Side-chain replacements in a minibinder against a DUF1491 family protein

A tryptophan sits near the start of the helix that forms much of this site on the target, a DUF1491 family protein from Alphaproteobacteria. Around it lie hydrophobic and positively charged side chains, some on the helix and some on the N-terminal loop leading into it. The binder is a 78-residue minibinder that faces the site with its first and third helices.

Target sequence: MSEPRLKSEIWVKAHIRICMVAGAYAVVVRKGDPDAGDILLKLNDLAGGFEVLARATDAKGARVWLRVTGPAPVKEADAEAAIARRLSRDPDLWVIEIEDRARRAFLGDPIADTSLPPGGALR

Starting binder sequence: SEEDEAAAEVILELFDKALDDDEGLIQLIEYLEENPFSKKVVDAFYAILEQYRPVFEDLPSYEKAMELLERLREELSQ

All structures and effects described here come from computation, and none from experiment. Each candidate makes one or more replacements in the running best binder, initially the starting design.

The first candidate, Phe45→Val in helix 3, is predicted to improve binding. The phenylalanine only grazes the target's Pro4, and the valine has no lasting contact with the target, so the contacts do not explain the gain. The Val45 design becomes the running best.

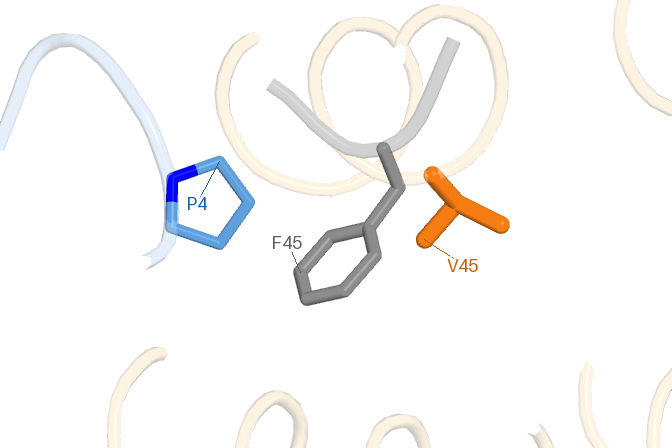
Phe45→Val beside target Pro4, with the old side chain in gray, the new one in orange and the target in blue. The close-ups each come from a single predicted structure, whose polar contacts are dashed; the text follows the consensus of the predictions, so the two can differ.

With Leu12→Asn in helix 1, predicted affinity is about unchanged. Leucine rests against target Leu6, whereas asparagine hydrogen-bonds to the backbone of target Arg5 and Lys7 and touches Leu6, Lys7 and Ile10. Among other shifts, binder Glu9 gains a salt bridge to target Lys7, but binder Phe15 loses its packing against target Ile10 and Ala14. The gains and losses may cancel, and Leu12 stays.

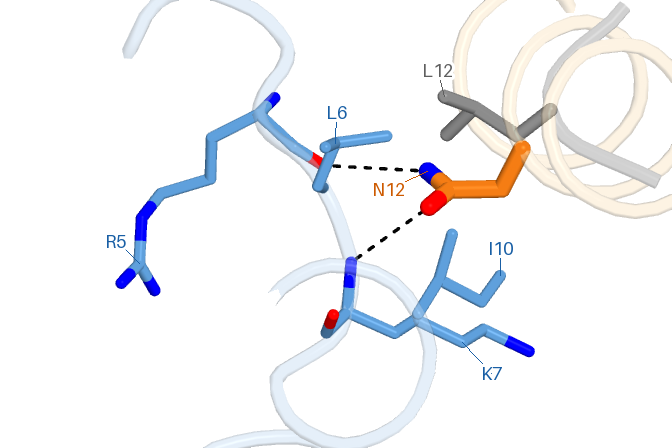
Leu12→Asn with target Arg5, Leu6, Lys7 and Ile10.

Lys40→Arg + Ile48→Leu + Val55→Asp, all in helix 3, is predicted to impair binding severely, and no reliable bound structure emerges. In the running best, Lys40 has no stable partner, Ile48 meets target Leu6, and Val55 lies against target Arg17 and Ile18. Pressing a carboxylate against that isoleucine could be costly, but the three effects cannot be separated. None is kept.

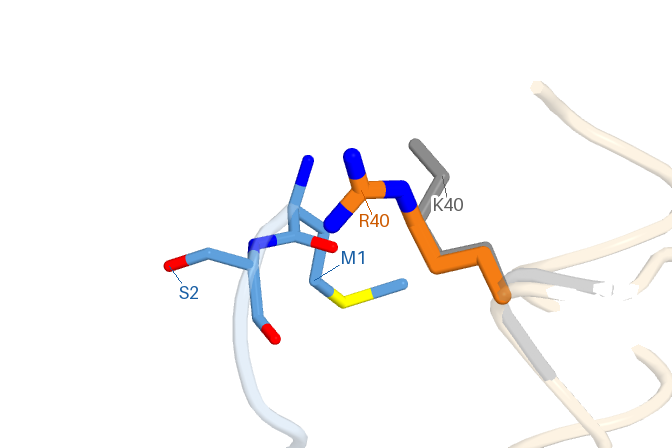
Lys40→Arg, overlaid on the earlier design's pose, near target Met1 and Ser2.

Tyr52→Phe in helix 3 is predicted to weaken binding. Either ring packs against target Leu6, Ala14 and Ile18, and binder Leu12 even adds a contact with target Arg5. The replacement removes only a hydroxyl, and the contacts give no clear reason for the loss. The running best retains tyrosine.

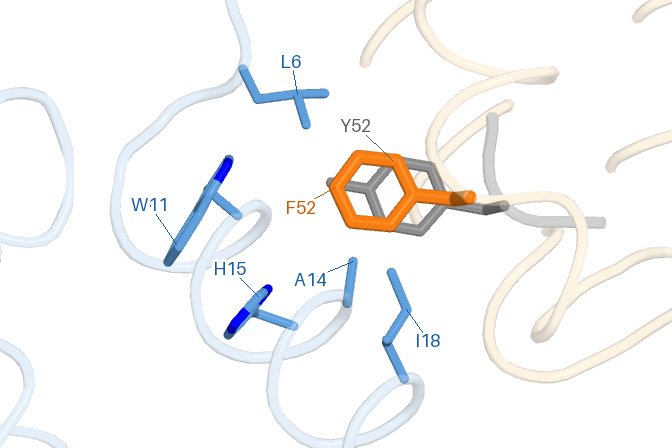
Tyr52→Phe among target Leu6, Trp11, Ala14, His15 and Ile18.

For Asp20→Asn in helix 1, predicted affinity falls sharply. The aspartate forms salt bridges with target Lys13 and Arg17, about one helical turn apart, while the variant cannot be placed on the target with confidence. Asparagine has nearly the same shape but no charge, which suggests that the negative charge is what matters here. Asp20 stays.

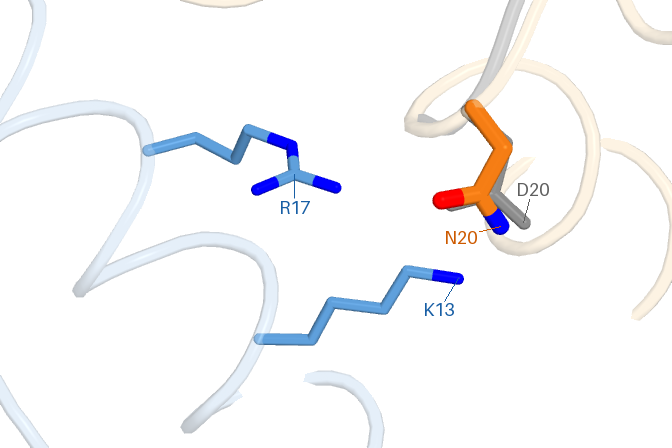
Asp20→Asn, overlaid on the earlier design's pose, with target Lys13 and Arg17.

The Lys40→Leu candidate is expected to be a weaker binder. Neither side chain holds a steady contact with the target from this helix 3 position, so the cause is not evident at the interface. The running best is unchanged.

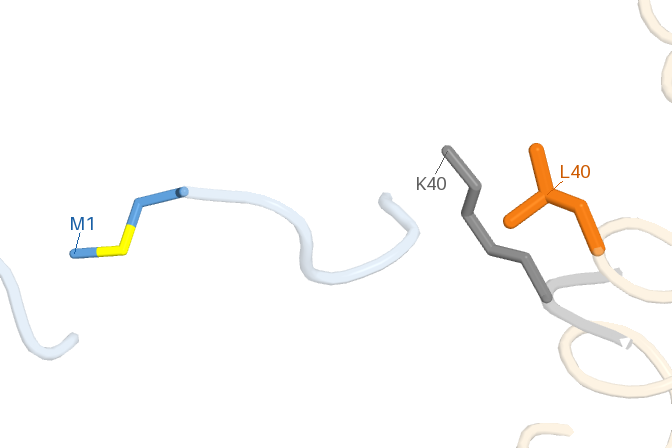
Lys40→Leu near target Met1.

Leu19→Gly in helix 1 is predicted to weaken binding greatly. Leucine covers target Lys13 and Ala14 and makes a backbone hydrogen bond to target Arg17, and without it the bound arrangement is uncertain. Glycine offers no side chain to fill the space over the small alanine and tends to destabilize helices, so either effect could contribute. Leu19 is retained.

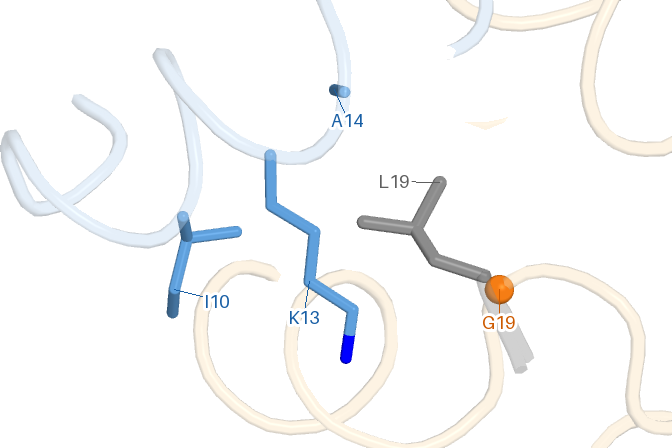
Leu19→Gly, overlaid on the earlier design's pose, with target Ile10, Lys13 and Ala14.

With Leu12→Ile, predicted affinity rises. Both isomers sit against target Leu6, and the only other change is that binder Tyr52 loses touch with that same leucine. Isoleucine branches closer to the backbone and may fit differently, though the contacts alone do not account for the improvement. Ile12 joins Val45 in the running best.

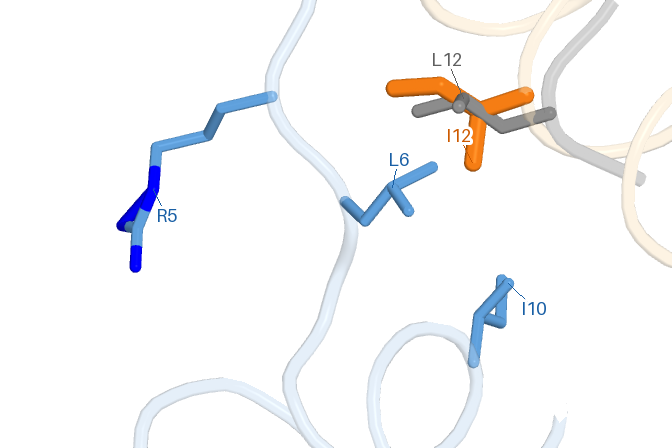
Leu12→Ile with target Arg5, Leu6 and Ile10.

Val45→Phe, which restores the starting residue, leaves predicted binding essentially level. Neither residue engages the target consistently in this design, which fits the flat result, although valine was preferred when position 12 was leucine. The running best keeps Val45.

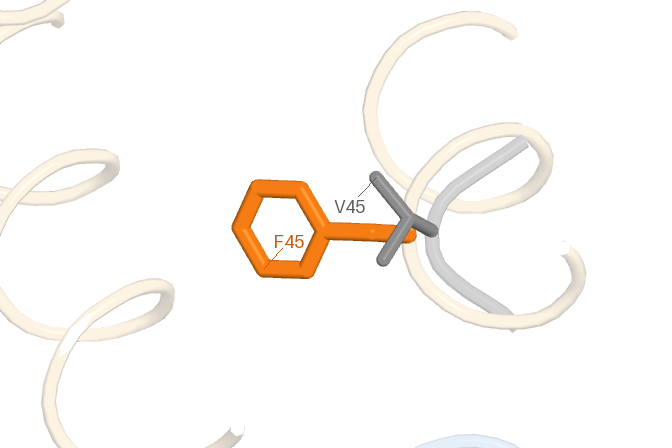
Val45→Phe, with no target residue close enough to be drawn.

Phe15→His + Leu19→Met + Pro54→Ile is expected to give a far weaker binder, with no dependable model of the complex. Beforehand, Phe15 in helix 1 spans target Leu6, Ile10 and Ala14, Leu19 covers target Lys13 and Ala14, and Pro54 in helix 3 touches target Ile18. A polar histidine plausibly suits that hydrophobic patch poorly, but any of the three could be responsible. The candidate is dropped.

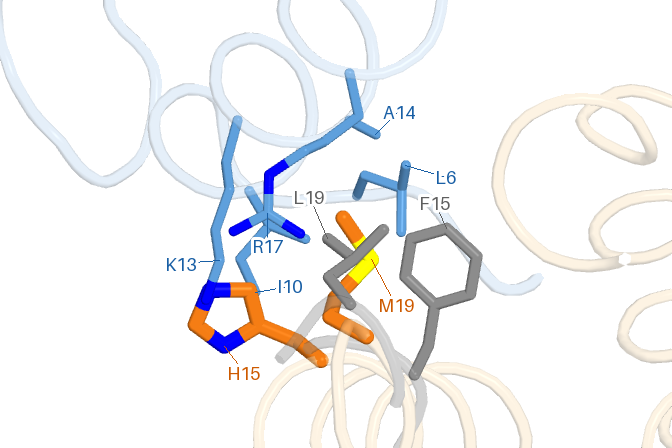
Phe15→His + Leu19→Met, overlaid on the earlier design's pose, with target Leu6, Ile10, Lys13, Ala14 and Arg17.

Ile11→Phe + Ile12→Asn + Tyr52→Phe is predicted to strengthen binding. In helix 1, Ile11 has no regular target contact, but the larger Phe11 reaches target Leu6. Where Ile12 meets only that leucine, Asn12 also touches target Lys7 and Ile10 and hydrogen-bonds to the backbone of Arg5 and Lys7. In helix 3, Phe52 keeps the tyrosine's contacts with target Ala14 and Ile18 and adds the site's tryptophan, Trp11. Elsewhere, binder Glu9 forms a salt bridge with target Lys7, and binder Val41 meets target Pro4.

Tried singly in an earlier background, Asn12 is neutral and Phe52 unfavorable. Phe11 might supply the gain, or the replacements might cooperate, and this candidate cannot distinguish the two. All three enter the running best.

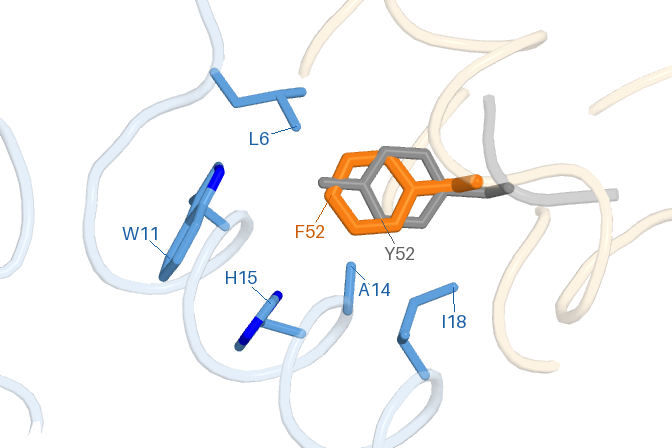
Tyr52→Phe with target Leu6, Trp11, Ala14, His15 and Ile18.

With Glu9→Leu + Leu19→Tyr + Ala44→Leu, predicted affinity falls steeply, and the binder's placement becomes unreliable. Leucine cannot reproduce Glu9's salt bridge to target Lys7. The other replacements add bulk where Leu19 meets target Lys13 and Ala14 and where Ala44, in helix 3, meets target Glu3 and Pro4. Lost charge and crowding are both plausible causes, and the set is discarded.

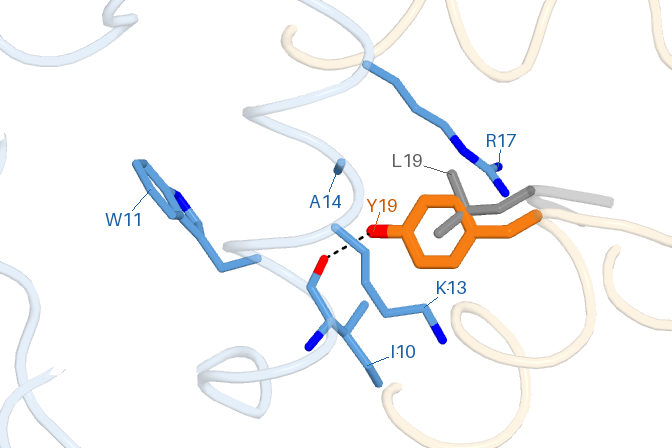
Leu19→Tyr with target Ile10, Trp11, Lys13, Ala14 and Arg17.

Asn12→Leu + Asp16→Ala + Leu19→Gly is predicted to impair binding heavily, leaving no trustworthy complex to inspect. Helix 1 gives up the amide that bonds to the target's loop, the aspartate that touches target Ile10 and pairs with Lys13, and the leucine over target Ala14. Gly19 is very damaging by itself in an earlier background, so the result says little about Asp16. The running best stands.

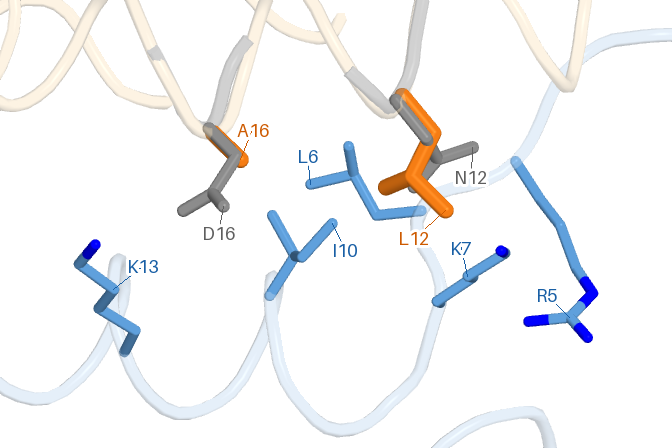
Asn12→Leu + Asp16→Ala, overlaid on the earlier design's pose, with target Arg5, Leu6, Lys7, Ile10 and Lys13.

Val45→Phe, now alongside binder Phe11, Asn12 and Phe52, is predicted to improve binding. Valine only brushes target Pro4, while phenylalanine settles against it, and binder Ala44 loses its contact with target Glu3. Aromatic rings often pack well on proline. The ring may pay off only when the surrounding interface brings it within reach, which would fit its lack of benefit in both earlier comparisons. Phe45 is carried forward.

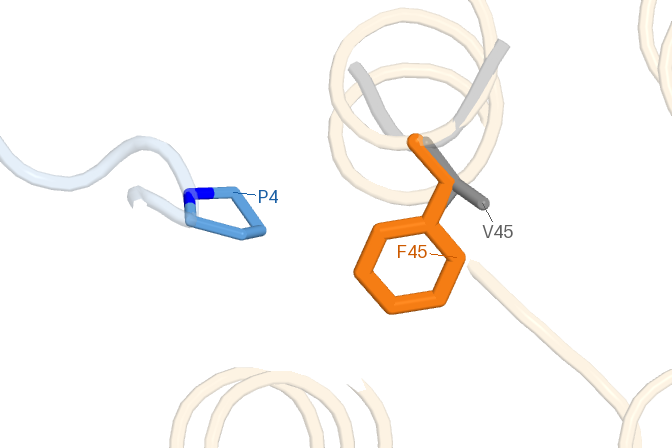
Val45→Phe beside target Pro4.

Asn12→Leu on its own is expected to make a much weaker binder. Leucine still contacts target Leu6, Lys7 and Ile10, but its side chain cannot hydrogen-bond to the backbone of Arg5 and Lys7. Binder Phe11, Val41 and Ile48 also lose contacts with target Leu6, Pro4 and Arg5, respectively. Asparagine may hold the loop where these residues can reach it, a benefit that seems to depend on context, since leucine and asparagine tie in the earlier design. Asn12 stays.

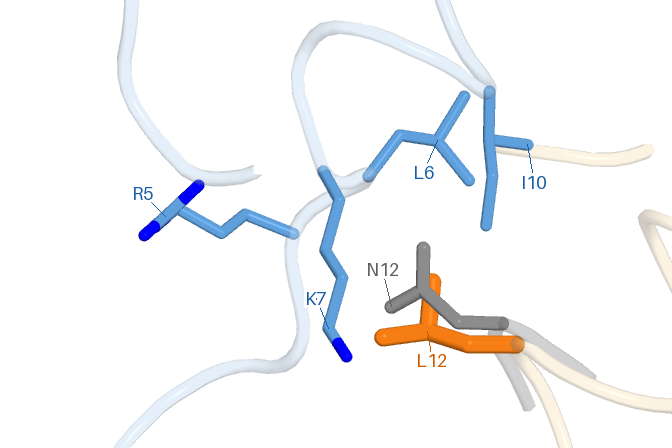
Asn12→Leu with target Arg5, Leu6, Lys7 and Ile10.

Asn12→Ile + Phe15→Val + Lys40→His is predicted to weaken binding by a wide margin. Ile12 touches target Arg5 and Leu6 without the hydrogen bonds, and the short Val15 keeps target Leu6 but no longer reaches Ile10 or Ala14. His40 meets target Glu3, as lysine does in the running best, while binder Val41 and Ile48 let go of target Pro4 and Arg5. The losses at positions 12 and 15 are the likeliest causes, though neither is isolated, and nothing is kept.

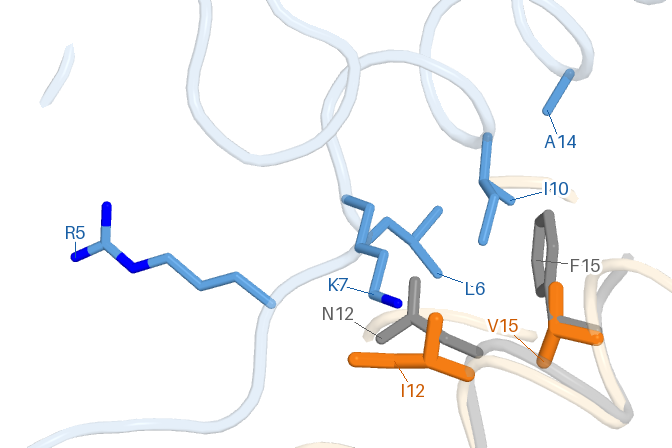
Asn12→Ile + Phe15→Val with target Arg5, Leu6, Lys7, Ile10 and Ala14.

The best design overall differs from the start by Ile11→Phe + Leu12→Asn + Tyr52→Phe, with position 45 back at phenylalanine. It is expected to be a far stronger binder than the starting design.

Final binder sequence: SEEDEAAAEVFNELFDKALDDDEGLIQLIEYLEENPFSKKVVDAFYAILEQFRPVFEDLPSYEKAMELLERLREELSQ

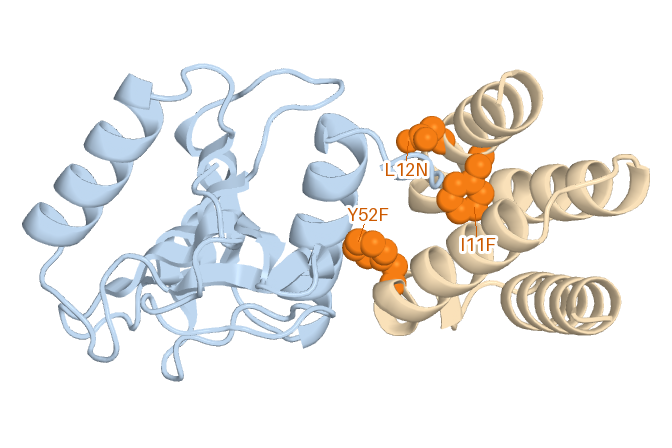
The final complex, with the target in pale blue, the binder in pale orange and the side chains that differ from the start as orange spheres.

Along the target's loop, the predictions favor an asparagine at binder position 12 that bonds to the backbone, surrounded by hydrophobic packing. Binder Phe11, Phe15 and Ile48 gather around target Leu6, while binder Ala8, Val41, Ala44 and Phe45 meet target Pro4. Along the target's helix, they favor large hydrophobic side chains at binder positions 15, 19 and 52 over target Ala14, with binder Pro54 and Val55 against target Ile18. Acidic binder residues answer the positive charges, most clearly Asp20 with target Lys13 and Arg17. Binder Glu9 and Asp16 also form salt bridges, but are never varied alone.

The predictions argue against neutralizing binder Asp20, stripping Leu19 of its side chain, putting leucine at position 40, or exchanging Asn12 for leucine once the surrounding packing is in place. More tentatively, they disfavor a small or polar residue at position 15 and an acid at position 55. Preferences at binder positions 12 and 45, and possibly 52, shift with the rest of the interface, so those side chains are best judged in combination.